# Interface mutations in a minibinder against a CsoR family regulator

The target is a CsoR family transcriptional regulator from Bacillales, and the sequence used may represent one domain of it. The site is a largely helical surface toward the C-terminal end of that sequence.

Target sequence: MENIEPQELEECCHEHDGRKSHHSEKTKKNLVTRLNRIEGQIRGIKGLIEKDTYCDDVITQISATTAALNGVAKLLLEAHMKSCILERVQDGDHEAIDELLVTIQKLMKK

Starting design, a 74-residue minibinder with three helices: SPGALRAMQARERRKIDLFLAAAQRRQERLARSGSGDPQAAARFDRRLIQSIRRQMSPDMTVLDVFAEILKHLD

Co-folded model of the target and the binder:
């Protein structure tokens, strides 16, 4: 039986519908590599603040870091669509489409 | 063979039509909920549906729909 309140936490001790599959090790490594780069960007921003760097320059770096994170989210969505969503739609699982639309809305709020 | 190609295209078209129907149902439901975030989602769905319909062709695939989604997310 599925716990409704932690829908986003479907990987608890009960069976969960959290499909953790990632389409390829190559895609996973690409995403992690991008996140490692973003960690460096965040460290760079901290350094700029510590040195009293001009506000506009710091905000520019924050904007670049935000764009990089959005890029990771879009790549993850693309991988998810091409694997999980595509397969479920081909199998007649139309709820996958509704789930995709919810995920898209989450990305739109950024 | 031409018949096999048309059958594959018809199967792809049915999947695209299912996506459009789901997006249309969501757009209509969200439009009825008033203002705010539901209205923004309804507008996104409406624009996406219109864009897909303008590009519809016998060669369009579900992957083309996914690419269109990504373009609309900027």
């Amino acid at each position: 039986m599925e716990n409704i309140e932690p829908q986003e936490l479907e990987e608890c001790c009960h069976e969960h519908d959290g499909r953790k599959s990632h389409h390829s090790e190559k895609t996973k490594k690409n995403l992690v590599t991008r996140l490692n780069r973003i960690e460096g960007q965040i460290r760079g921003i901290k350094g700029l603040i510590e040195k009293d760097t001009y506000c506009d320059d710091v905000i520019t770096q924050i904007s670049a870091t935000t764009a990089a994170l959005n890029g990771v989210a879009k790549l993850l969505l693309e991988a998810h669509m091409k694997s999980c969503i595509l397969e479920r739609v081909q199998d007649g699982d139309h709820e996958a489409i509704d789930e995709l639309l919810v995920t898209i809305q989450k990305l739109m709020k950024k | 063979s031409p018949g096999a190609l048309r059958a594959m295209q018809a199967r792809e078209r049915r999947k695209i039509d299912l996506f459009l129907a789901a997006a249309q149902r969501r757009q209509e439901r969200l439009a009825r909920s008033g203002s705010g975030d539901p209205q923004a989602a309804a507008r996104f769905d409406r624009r996406l549906i219109q864009s897909i319909r303008r590009q519809m062709s016998p060669d369009m695939t579900v992957l083309d729909v996914f690419a269109e989604i990504l373009k609309h997310l900027d």

All structures and binding changes described here are computational predictions, not laboratory measurements. Each trial mutates the current lead, meaning the best design so far, and is compared with it.

## Helices 1 and 2

Trial 1 introduces L18N and F19M in helix 1, where binder L18 rests against target H94 and binder F19 against target I97 and L101. The pair is flagged for a large predicted loss of affinity. No reliable bound arrangement emerges. The polar asparagine and flexible methionine may cover this patch less well, although their effects cannot be separated.

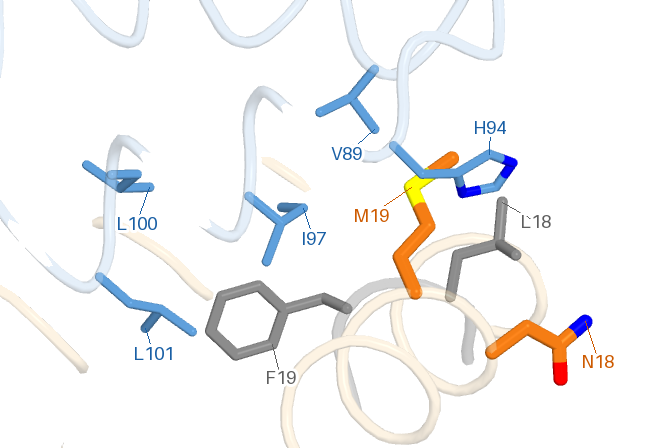
L18N and F19M beside target V89, H94, I97, L100 and L101, with old side chains in gray, new ones in orange and target residues in blue. Only one of the repeated predictions is pictured each time, with dashes for its possible hydrogen bonds; the text counts only contacts that most of the models share.

Trial 2 makes D37Q and P38D in helix 2. Binder D37 forms a salt bridge with target K109, while binder P38 has no stable partner. Predicted target engagement improves, and the variant becomes the current lead. Binder Q37 now lies against target K109, and binder D38 hydrogen-bonds to target Q105. The new bond may outweigh the lost salt bridge, but neither mutation is tested alone.

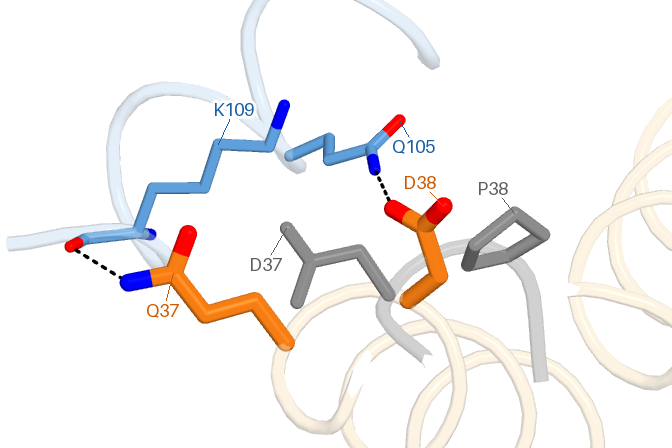
D37Q and P38D with target Q105 and K109.

## The surface around target I104 and its margins

Trial 3 combines F44R and L73Q. Binder F44, in helix 2, contacts target I104 and M108, while binder L73, in helix 3, grazes target K74, L77, I104, L107 and M108. What follows is a severe impairment of modelled binding. The binder cannot be placed with confidence, plausibly because charged and polar groups are costly to bury against these mostly nonpolar residues.

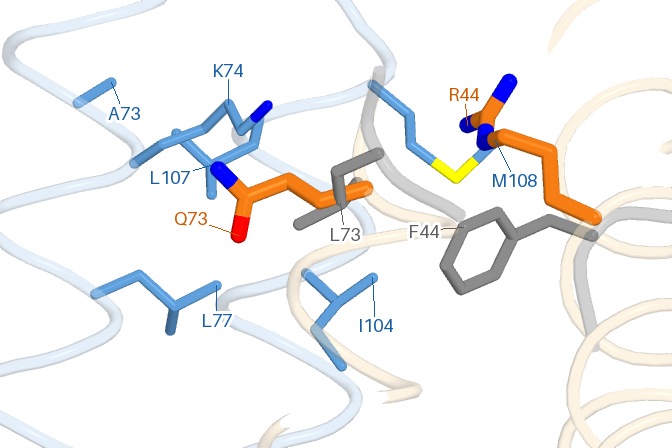
F44R and L73Q, overlaid on the earlier design's pose, near target A73, K74, L77, I104, L107 and M108.

Trial 4 makes A23S and D74K. Binder A23, in helix 1, lightly touches target L101, and the binder's terminal D74 forms a salt bridge with target K74. The prediction flags a loss of affinity. The serine keeps the light contact, while the new lysine only brushes the target's lysine. Replacing an attractive charge pair with like charges is a plausible cause, though the serine may contribute.

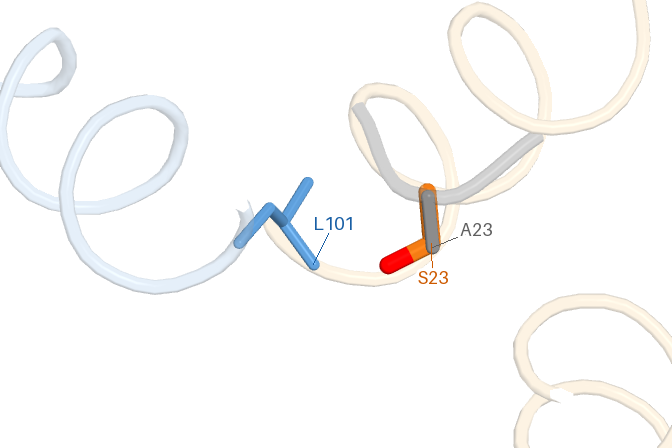
A23S next to target L101.

Trial 5 pairs F44L with I69L. Binder F44 covers target I104 and M108, and binder I69, in helix 3, meets target M81 and I104. Computed engagement is sharply reduced, and no dependable complex is obtained. Both replacements are nonpolar, which suggests that side-chain size or shape also matters around target I104.

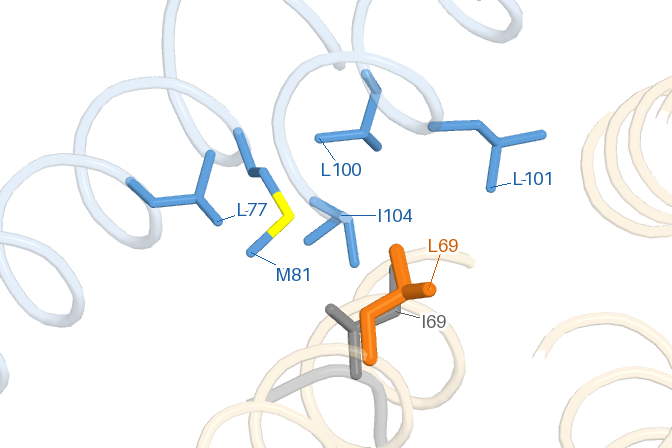
I69L among target L77, M81, L100, L101 and I104.

Trial 6 changes the binder by K15A and L73F. Binder K15, in helix 1, lies against target V89 and Q90, while binder L73 has only glancing contacts. Predicted binding is enhanced, and both mutations pass into the current lead. Binder A15 retains the lysine's partners, and binder F73 settles against target I104, L107 and M108. Binder E12 also gains a hydrogen bond to target Q90, and binder L18 and V62 reach target G92 and V89, respectively. Alanine may let helix 1 sit closer, or the ring may fill space better.

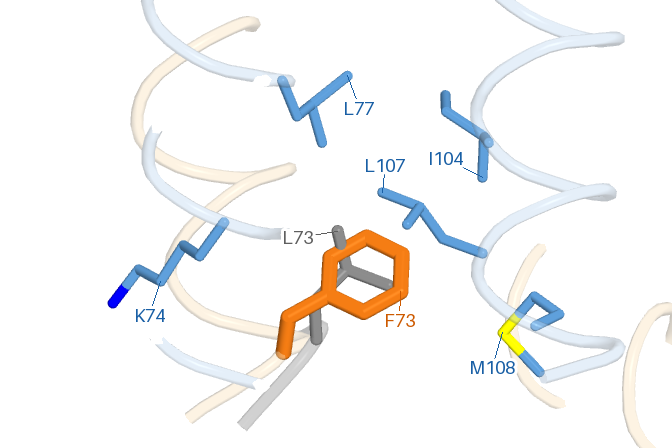
L73F with target K74, L77, I104, L107 and M108.

Trial 7 makes S51T, at a helix 2 position with no persistent contact, and F73L, which withdraws the ring from target I104, L107 and M108. Predicted affinity is about the same, so the current lead stays. Binder T51 remains unengaged and binder L73 keeps only target L107. Binder D38 regains a hydrogen bond to target Q105, and binder F66 reaches target V89. The ring at binder position 73 appears dispensable.

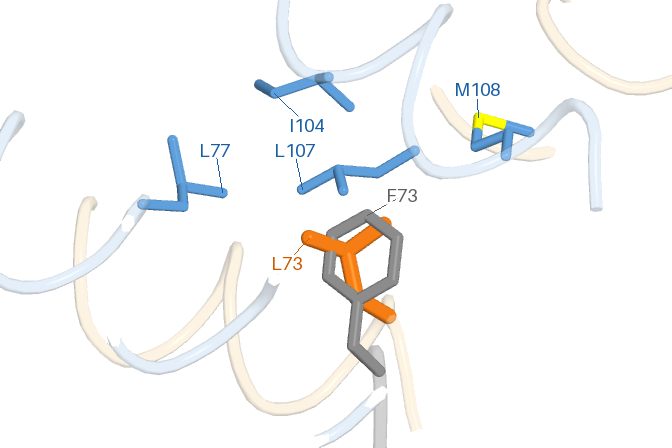
F73L beside target L77, I104, L107 and M108.

## Helix 3 and the surface around target M81

Trial 8 introduces F44W and F66I. Binder F44 sits on target I104 and M108, and binder F66, in helix 3, on target M81, L86 and L100. Modelled engagement falls far below that of the current lead. Tryptophan keeps the same partners, but isoleucine meets only target M81 and K82. Helix 1 contacts rearrange, and binder R26 loses its hydrogen bond to the backbone of target L101. The shorter isoleucine may leave a gap, or the bulkier tryptophan may shift the binder.

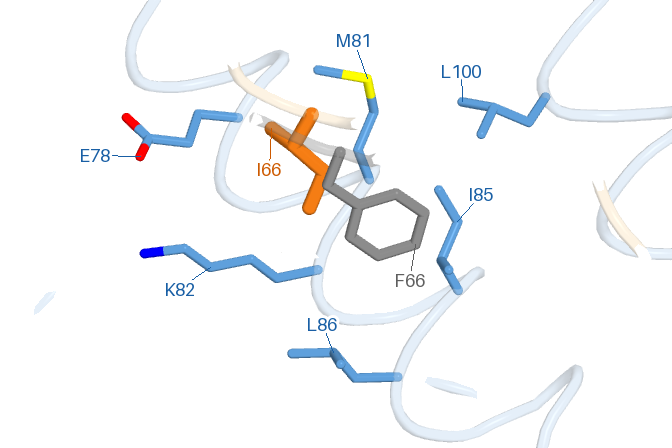
F66I among target E78, M81, K82, I85, L86 and L100.

Trial 9 enlarges two helix 3 residues through F66W and L70F. Binder F66 contacts target M81, L86 and L100, while binder L70 contacts target K74, L77, E78 and M81. A large impairment of binding is predicted. Yet both positions keep their partners, and tryptophan adds target V89 and a hydrogen bond to the backbone of target M81. The contacts do not explain the result, though crowding is possible.

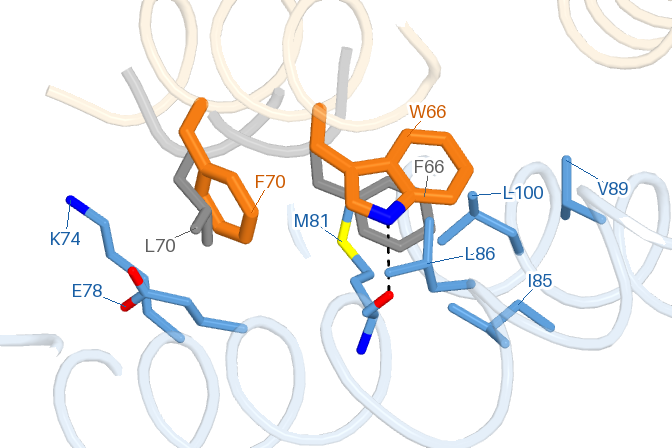
F66W and L70F with target K74, E78, M81, I85, L86, V89 and L100.

Trial 10 combines R11N and L70Y. Binder R11, in helix 1, skims target Q90 and D91, and binder L70 lies among target K74, L77, E78 and M81. The variant is flagged for a large drop in predicted affinity, and its placement is uncertain. Together with trial 9, this hints that aromatic rings fit binder position 70 poorly, although removing a positive charge near target D91 could also matter.

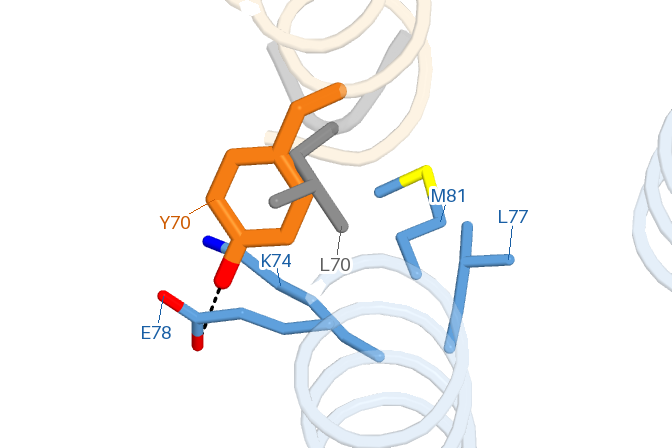
L70Y near target K74, L77, E78 and M81.

Trial 11 makes L63Y and F73N in helix 3. Binder L63 leans on target K82 and L86, and binder F73 on target I104, L107 and M108. Expected engagement is greatly reduced, with no trustworthy bound structure. Asparagine may be too small and polar for its surroundings, and tyrosine may be too bulky.

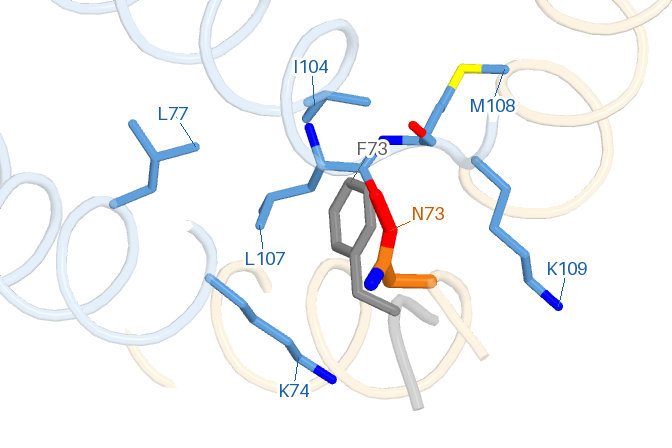
F73N with target K74, L77, I104, L107, M108 and K109.

Trial 12 changes the binder by E12Y and L63E. Binder E12, in helix 1, hydrogen-bonds to target Q90, while binder L63 meets target K82 and L86. Computed binding is impaired. Tyrosine touches target Q90 without the hydrogen bond, and the new glutamate scarcely reaches target L86 and forms no salt bridge with target K82. Either the lost bond or the lost nonpolar cover could be responsible.

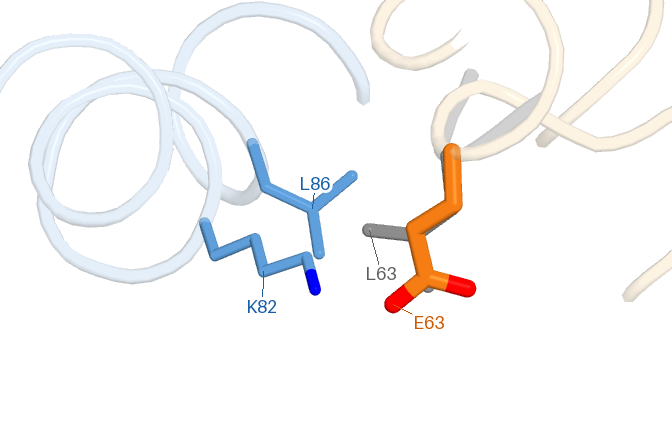
L63E beside target K82 and L86.

## The target's C-terminal end

Trial 13 pairs Q27R, at a helix 1 position without a steady partner, with F73L, where the ring contacts target I104, L107 and M108. The prediction indicates little change in affinity, and the current lead is retained. Binder R27 finds no lasting contact, binder L73 rests on target L107, and binder F66 gains target V89. Leucine again seems an adequate substitute for this phenylalanine.

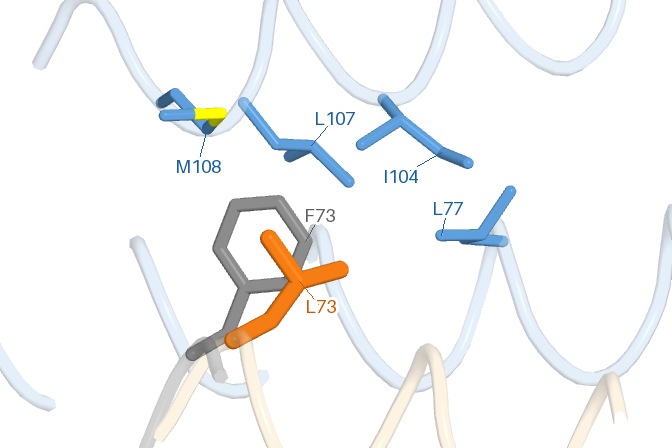
F73L near target L77, I104, L107 and M108.

Trial 14 pairs D45F, at a helix 2 position without a steady partner, with F73L, again opposite target I104, L107 and M108. Predicted engagement improves, and the variant becomes the current lead. Binder F45 covers target I104 and Q105, while binder L73 contacts target L107 and M108. Binder L30 gains target Q105 and binder F66 gains target V89, whereas binder R26 loses its hydrogen bond to the backbone of target L101 and binder L70 loses target L77. Because both earlier F73L variants are neutral, D45F is the likely source of the gain, probably by extending the nonpolar surface beside binder F44.

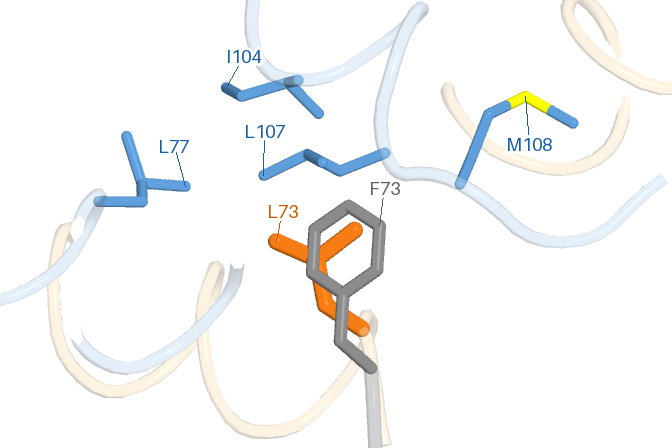
F73L with target L77, I104, L107 and M108.

## Helix 3 opposite target K74 and E78

Trial 15 introduces R11H and L70Y. Binder R11 now contacts target Q90 and forms a salt bridge with target D91, while binder L70 meets target K74, E78 and M81. Weaker modelled binding follows. Histidine hydrogen-bonds to the backbone of target Q90 but lacks the salt bridge, and tyrosine misses target M81. Binder L18 also loses target H94, and binder A41 loses target M108. The missing charge pair and a poorly seated ring are both plausible causes.

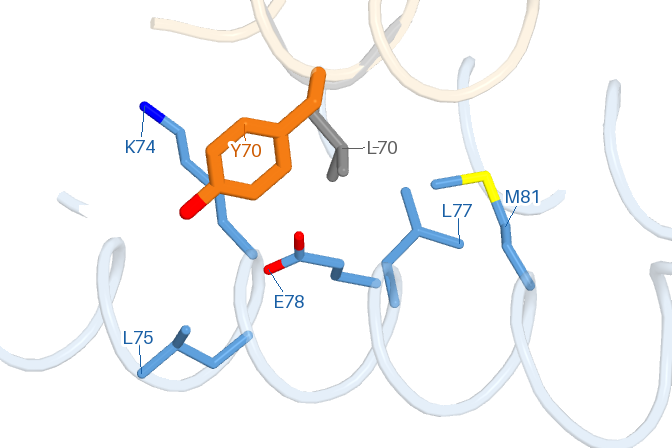
L70Y among target K74, L75, L77, E78 and M81.

Trial 16 makes F66M and L70Q. Binder F66 spans target M81, L86, V89 and L100, and binder L70 touches target K74, E78 and M81. The pair is flagged for a steep fall in predicted affinity. Methionine contacts target M81, I85 and L86, leaving target L100 to binder F19, while glutamine trades leucine's packing for a hydrogen bond to the backbone of target K74. That bond probably cannot repay the reduced nonpolar contact.

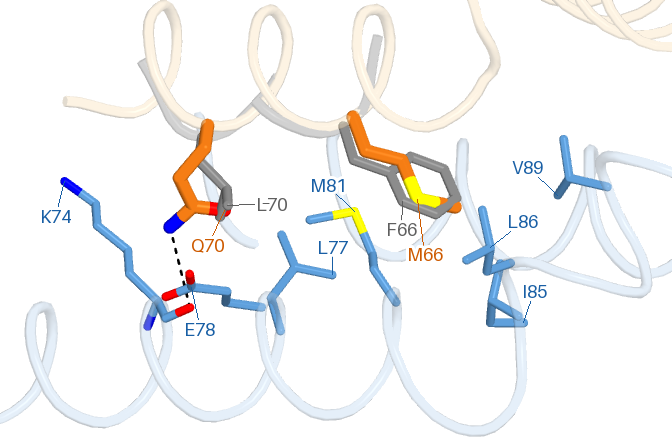
F66M and L70Q with target K74, L77, E78, M81, I85, L86 and V89.

## The whole interface

The best design overall comes from trial 14. It carries K15A, D37Q, P38D and D45F, and its predicted binding is far better than that of the starting design, with a confidently modelled interface.

Final sequence: SPGALRAMQARERRAIDLFLAAAQRRQERLARSGSGQDQAAARFFRRLIQSIRRQMSPDMTVLDVFAEILKHLD

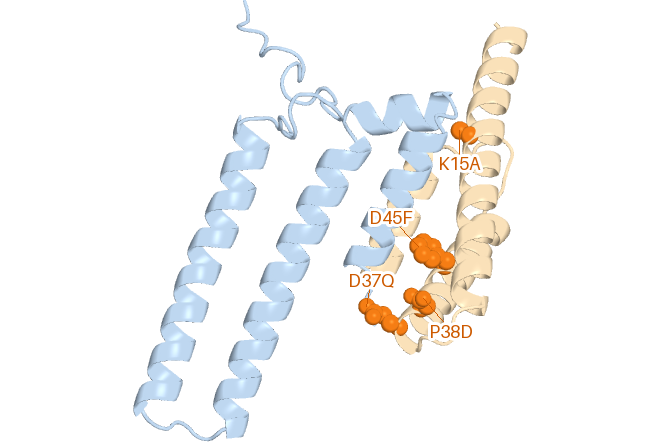
The final complex, with the target in pale blue, the binder in pale orange and side chains that differ from the start as orange spheres.

The predictions favor a closely fitted nonpolar core. Binder F44, F45 and I69 gather around target I104, binder L63, F66 and L70 cover the surface around target M81 and L86, and binder L18 and F19 meet target H94 and L101. Binder position 73 accepts leucine or phenylalanine. At the rim, the favored design has a small residue at binder position 15, a hydrogen bond from binder E12 to target Q90, and salt bridges from binder R11 and D74 to target D91 and K74, respectively.

The predictions disfavor variants that put polar or charged groups in the core, resize binder F44 or F66, place an aromatic ring at binder position 70, or set a positive charge against target K74. Since every trial changes two residues, these preferences for individual positions remain inferences.